# A helical minibinder against bis(5'-nucleosyl)-tetraphosphatase

Target, bis(5'-nucleosyl)-tetraphosphatase [asymmetrical]: MPEIREKSCGIVLVNRGENDDSEVKFLLLHYPQGHFDFAKGHIEAGETELETAARELQEETGISEIEFYEGFREKISYQFRYEGKMIYKDVYFFIAETHETNVVLSHEHQGSGWFAYEEARKKITFDQSRKVLEKAHEYLVK

Starting binder, 64 residues: DELSESSKKILEILNKIIDPLNALHDFVEKEKKKAGGKNKKKFRRMLKDIDSAREFVSEAMAKQ

Here is the predicted structure of the unmutated complex.
């Protein structure tokens, strides 16, 4: 069966606070449709995966001062049948850290928040995105 | 069979819902390629909304 591939990139963005005792916080966006998820979006022609992830974060939140962590690249996938073809939508997530915690949302979003791991895990709507958070947490505590 | 009659029917309906979402995604993607400036950002936003709708449907299907 012929297949079509759609590719998006997103960021598990963390903030570690100002002192050693600060709990790691994860950025979640409250999307217009009512769900909580990471910033993400479609790769554009000529972009690398990290360029896509950074651009989408900046467009959604205004945050541009980030440092990507190495060794984390997690995929979620959706599959759809369409006109005798299979569409595979893949989203690749990376981890980045920021010290820029003030979010300037695009006006379409309902809100955003910085959440500790357990609260973030409860707020995330989609199971696959929650699994990405879980893997990111495992990465951060190794 | 592994699935109930209700689950099979629900999956059939969910698959029909996906078709117009995919058609809309295809159309908006093409419009985005032609667009520049703030119109390109507008279409990029619309693709995210369509993606979210497809993600909700996909999650519902996985629960069957």
């Amino acid at each position: 069966m012929p297949e079509i591939r759609e590719k998006s990139c997103g960021i598990v963005l963390v903030n570690r606070g100002e002192n050693d005792d600060s709990e790691v916080k994860f950025l979640l966006l409250h999307y217009p449709q009512g769900h909580f998820d990471f910033a993400k979006g479609h790769i554009e022609a000529g972009e690398t995966e990290l360029e896509t992830a950074a651009r989408e974060l900046q467009e959604e939140t205004g945050i541009s001062e980030i440092e990507f962590y190495e060794g984390f690249r997690e995929k979620i996938s959706y599959q759809f049948r369409y006109e005798g073809k299979m569409i595979y939508k893949d989203v690749y997530f990376f981890i980045a850290e920021t010290h820029e915690t003030n979010v300037v949302l695009s006006h379409e979003h309902q809100g955003s928040g910085w959440f500790a791991y357990e609260e973030a895990r409860k707020k995330i709507t989609f199971d696959q995105s929650r699994k990405v958070l879980e893997k990111a947490h495992e990465y951060l505590v190794k | 069979d592994e699935l109930s009659e209700s689950s099979k029917k629900i999956l059939e309906i969910l698959n029909k819902i996906i078709d117009p979402l995919n058609a809309l995604h295809d159309f908006v993607e093409k419009e985005k390629k032609k667009a520049g400036g703030k119109n390109k950002k507008k279409f990029r936003r619309m693709l995210k909304d369509i993606d979210s709708a497809r993600e909700f449907v996909s999650e519902a299907m996985a629960k069957q």

The site combined an acidic patch (target E44, E56, E59 and E60), a polar middle (H35, D37, K40, H42 and K89) and an aromatic surface (Y78, F80, Y82 and F126). The binder's second helix made most of the contacts, supported by its first.

All structures, and all verdicts on binding, came from computation rather than measurement. Each mutant was compared with its parent, the best design up to that point.

## The acidic patch and the aromatic surface

I18V+R44E+S58L was likely a setback. Binder R44 had formed salt bridges with target E44 and E59, and glutamate put a negative charge beside both, the most plausible cause. Binder V18 still touched target F80, which L58 now reached too.

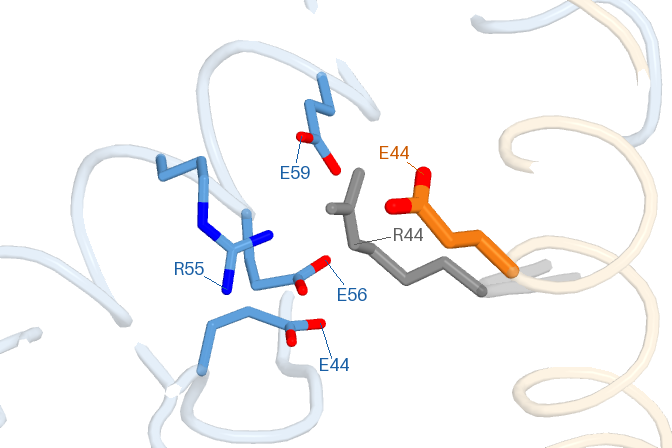
R44E near target E44, R55, E56 and E59, with the old side chain gray, the new one orange and target residues blue. Each close-up shows one of several predicted models, with close polar atoms joined by dashes; the text goes by what most predictions agree on, which may be fewer bonds.

Judged against the parent, R45A+K48M conferred diminished predicted binding. Alanine lost R45's contacts with target E60 and E108. Methionine rested against target Y31 and E60 but gave up K48's salt bridges to E56 and E60. Shedding two positive charges beside so many carboxylates probably hurt.

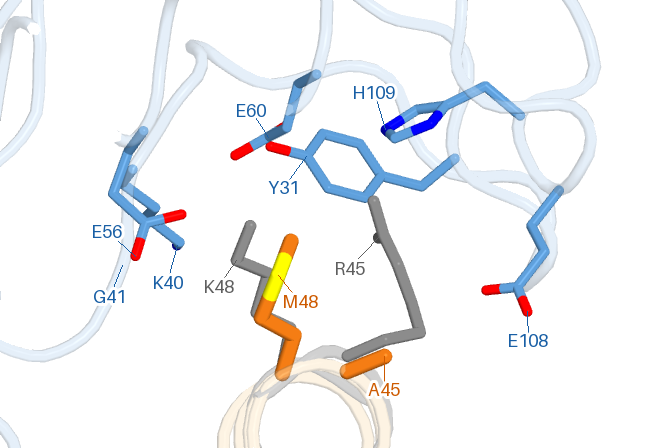
R45A and K48M near target Y31, E56, E60 and E108.

After R54M+F56P+E59M, the predicted affinity was far lower. No reliable bound arrangement emerged, so the new contacts were unknown. The changes removed a salt bridge to target E6 and a hydrogen bond to target D127, and placed proline, which lacks a backbone NH, within a helix.

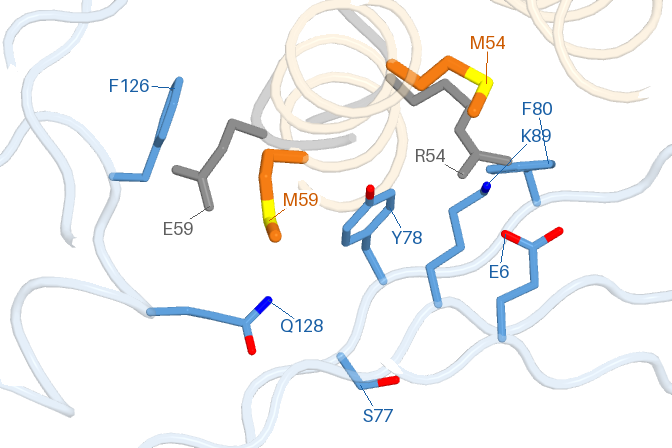
R54M and E59M near target E6, F80, F126 and Q128.

Following A23F+K48D, the binder was predicted to bind about as strongly as before. F23 kept alanine's contact with target Y82. D48 faced the like charges of target E56 and E60, but it hydrogen-bonded to the target H42 backbone, and binder R44 picked up E56. These adjustments may have offset the lost lysine.

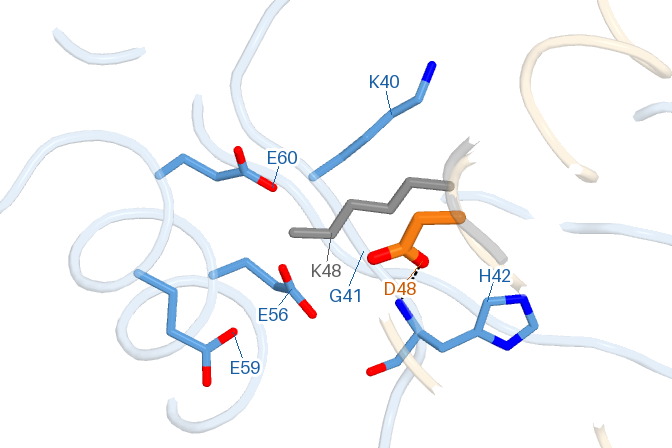
K48D near target H42, E56 and E60.

## The middle of the site and its flanks

N22M+S52D left the modelled interaction essentially unchanged. Binder M22 added target F80 to its neighbours Y82 and I87. D52 kept serine's hydrogen bond to target H35 and gained a salt bridge with target K40, though it lay near the negative D37. Binder H25 lost its hydrogen bond to target H42.

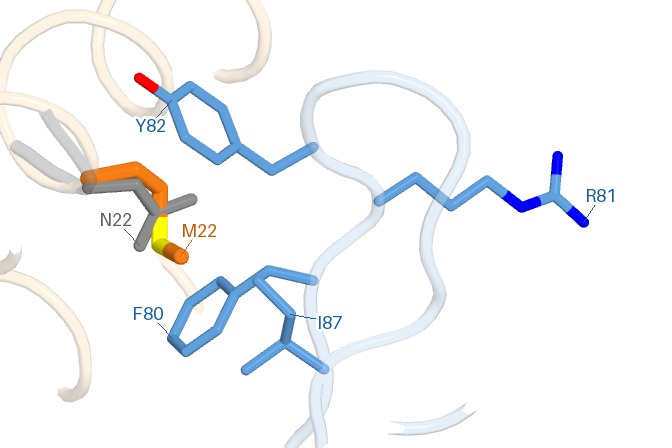
N22M near target F80, Y82 and I87.

With S52D+E55M, the binder was predicted to hold the target more tightly. Binder E55 had paired with target K40 while lying near D37 and against two aromatic rings. Now D52 supplied that salt bridge, and M55 nestled among target I76, Y78, F126 and Q128. Dividing the charged and nonpolar jobs between two residues probably suited the site, although E55M was never tested alone. This mutant became the parent.

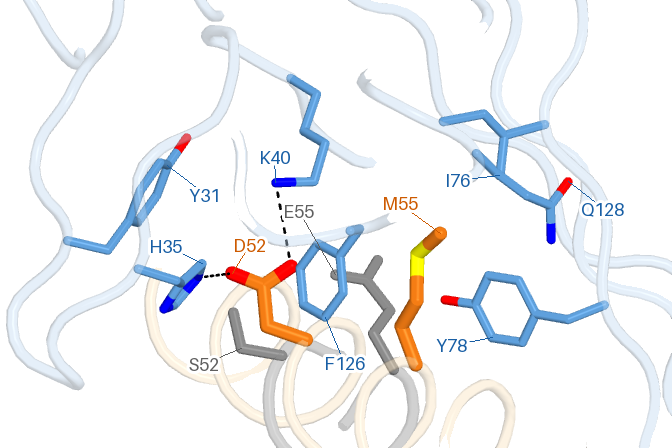
S52D and E55M near target H35, K40, I76, Y78, F126 and Q128.

D49H+E59I was likely a large setback. Binder H49 replaced an apparent repulsion from target E108 with a hydrogen bond. Isoleucine, however, lost E59's hydrogen bonds to the backbone of target D127 and Q128, keeping only F126. Those bonds may have anchored this end of the helix.

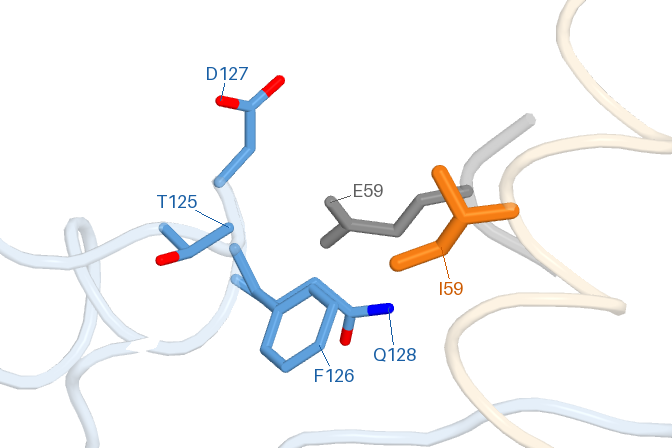
E59I near target F126, D127 and Q128.

Relative to the parent, I18L+L47N+F56P conferred weaker predicted binding. Binder L18 retained target F80, but N47 only grazed target H42, against which leucine had rested. F56 had spanned target H35, T125 and F126, whereas proline reached only F126 and may also have strained the helix.

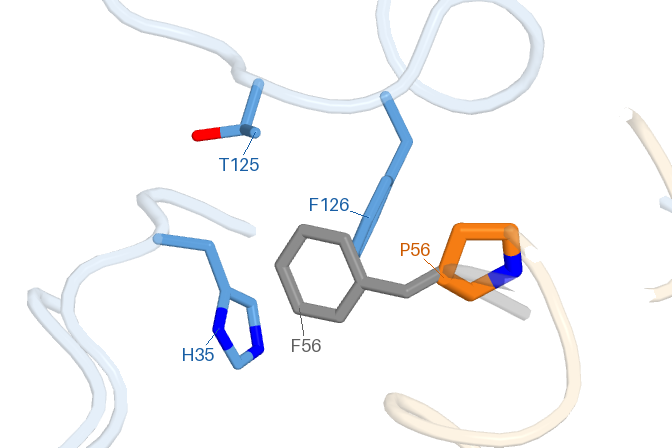
F56P near target H35, T125 and F126.

After K48L+M55L+F56Y, the computed affinity was about the same. Binder L48 traded its salt bridges for contact with target K40, again suggesting that lysine was dispensable here. L55 kept target Y78 and F126 but not I76 or Q128. Y56 preserved the ring's contacts and added a hydrogen bond to target H35. The parent stayed.

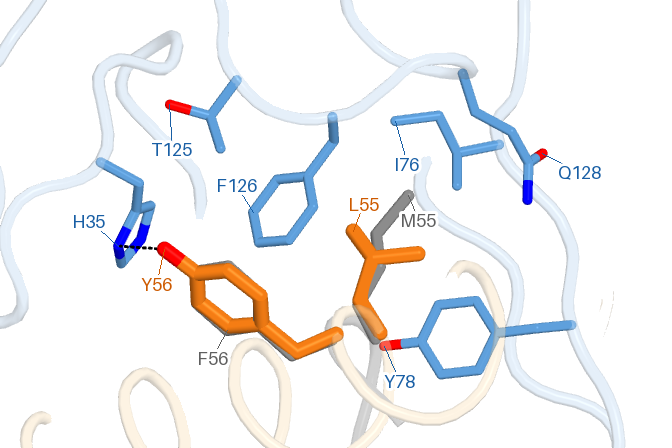
M55L and F56Y near target H35, I76, Y78 and F126.

## Around target H42 and the F126 loop

Following K40A+L47M, the binder was expected to bind as strongly as before. Its K40 had only brushed target E44, so alanine had little to lose. M47 lay against target H42 as leucine had, suggesting that either nonpolar side chain could serve.

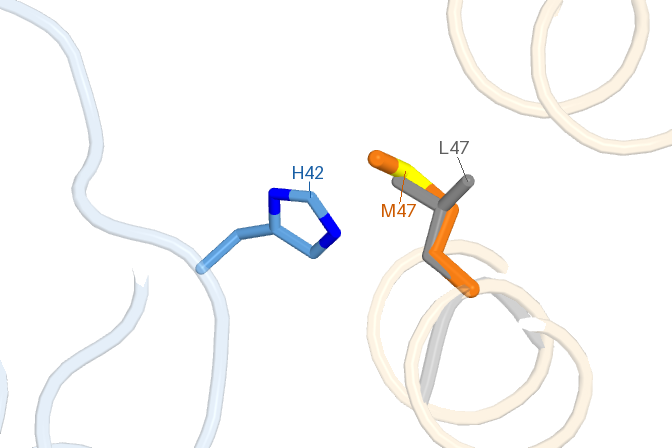
L47M beside target H42.

N22H+D51M weakened the predicted interaction. Binder H22 kept asparagine's neighbours, target Y82 and I87. D51 had hydrogen-bonded to target H42 and paired with target K89, while methionine merely lay against K40 and K89. This polar, lysine-lined spot probably preferred a carboxylate.

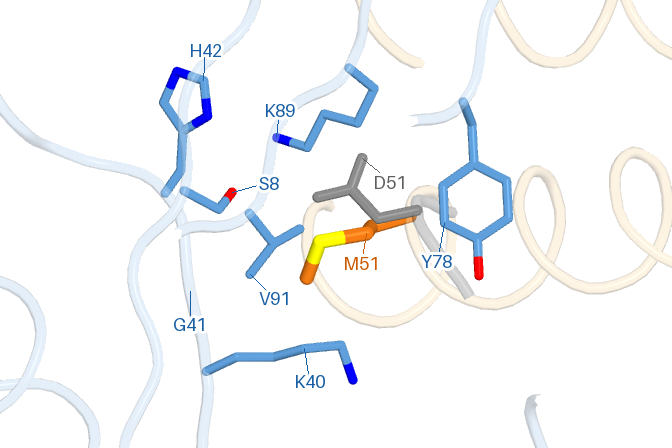
D51M near target K40, H42 and K89.

With R44M+E59D, the binder was modelled as gripping more loosely. Methionine could not replace R44's salt bridges to target E44 and E59. At binder position 59, aspartate kept the charge but lost the backbone hydrogen bonds to target D127 and Q128, presumably because it was one carbon too short.

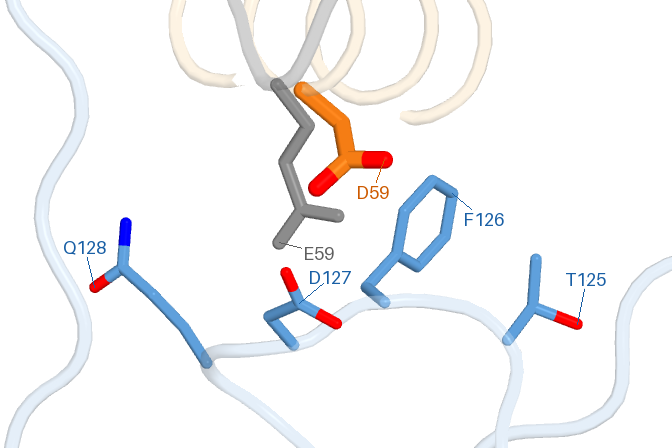
E59D near target F126, D127 and Q128.

D19E+F56L+K63L was probably a step backward. Binder position 19 remained marginal to the interface. Leucine at 56 touched target F126 but lost H35 and T125, as proline had, pointing to a need for a broad ring. K63L also removed a salt bridge to target D127, so the cause could have been shared.

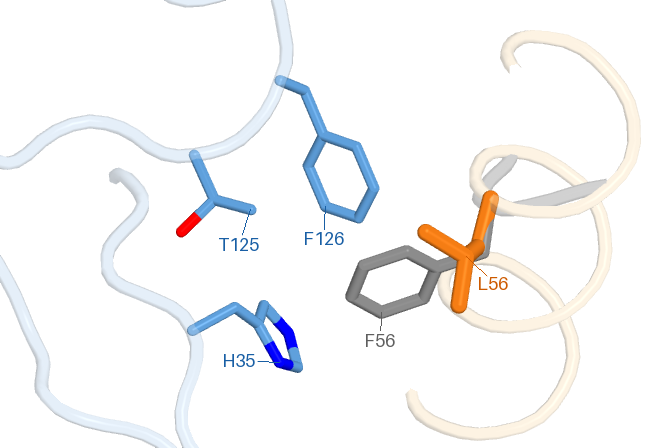
F56L near target H35, T125 and F126.

## The glutamates and the edges of the site

Against the parent, R45K+K48R conferred improved predicted binding. Binder K45 kept the salt bridge to target E108. R48 paired with target E59 as well as E56 and E60. Arginine's broad guanidinium group may have engaged the cluster in a way lysine could not, though the two changes were not separated. Both were carried forward.

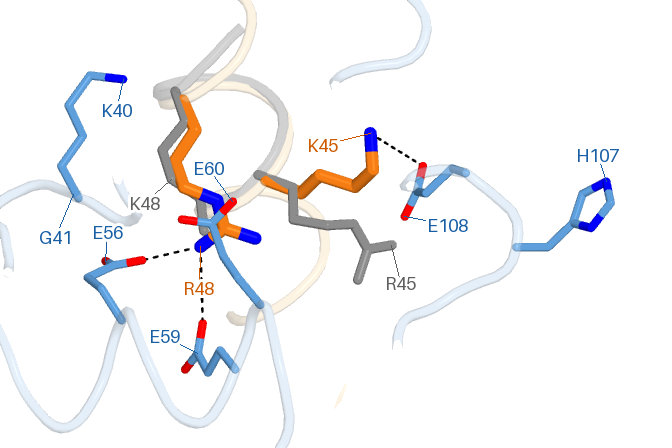
R45K and K48R near target E56, E59, E60 and E108.

After S6E+K40N+S58V, the predicted affinity was higher. Neither E6 nor N40 of the binder touched the target steadily. V58 met target Y78 and F80, as serine had in the parent, and binder N22 gained F80. A small nonpolar group may have suited those rings better than a hydroxyl, but the contacts did not settle the cause. This mutant became the parent.

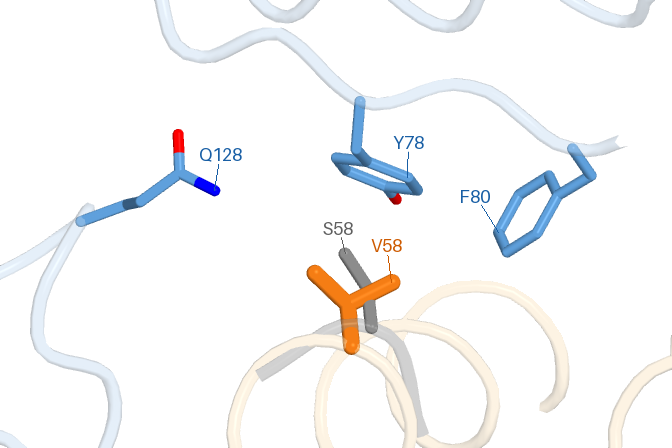
S58V near target Y78, F80 and Q128.

I18M+D49Y weakened the computed interaction. Binder M18 still met target F80, and Y49 hydrogen-bonded to target E108, where aspartate had only skimmed Q33. The contacts did not explain the loss, although histidine at 49 had also reached E108 in a poorer mutant.

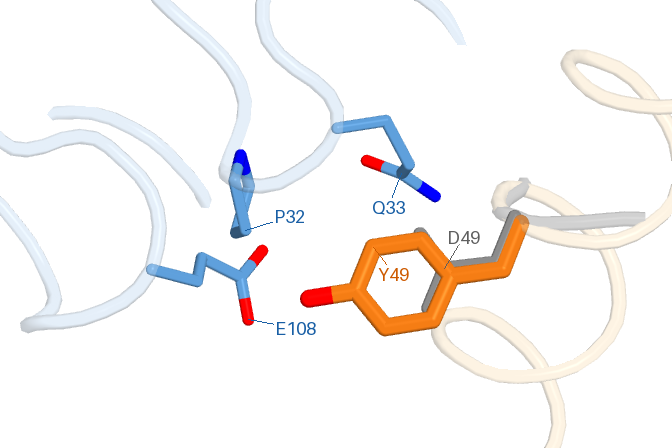
D49Y near target P32, Q33 and E108.

## The interface as a whole

The best design carried S6E+K40N+R45K+K48R+S52D+E55M+S58V. It was predicted to bind far better than the starting binder, with a confidently modelled interface.

Its sequence: DELSEESKKILEILNKIIDPLNALHDFVEKEKKKAGGKNNKKFRKMLRDIDDARMFVVEAMAKQ

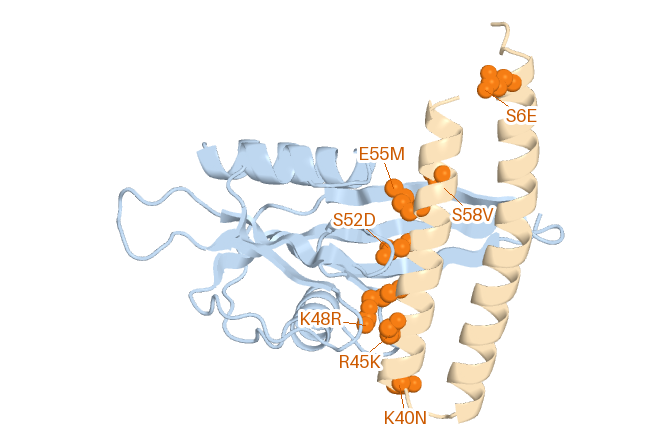
The final complex, with the target pale blue, the binder pale orange and side chains that differ from the start as orange spheres.

The predictions favored matching each part of the site with its own chemistry, though changes always came in groups, which left individual roles inferred. Facing the target's glutamates, they favored arginine at binder positions 44 and 48 and a positive charge at 45, with 48 the most forgiving. In the middle, they favored aspartates at binder 51 and 52, pairing with target K89 and K40, and leucine or methionine at 47 against target H42.

On the aromatic surface, the preferred binder residues were methionine at 55, with leucine tolerated, phenylalanine or tyrosine at 56, and valine at 58. A full-length glutamate at binder 59 reached the backbone of target D127 and Q128. The things to avoid were proline in the second helix, loss of the ring at 56, loss of charge at 44 or 51, replacement of the glutamate at 59, and possibly bulky rings at 49.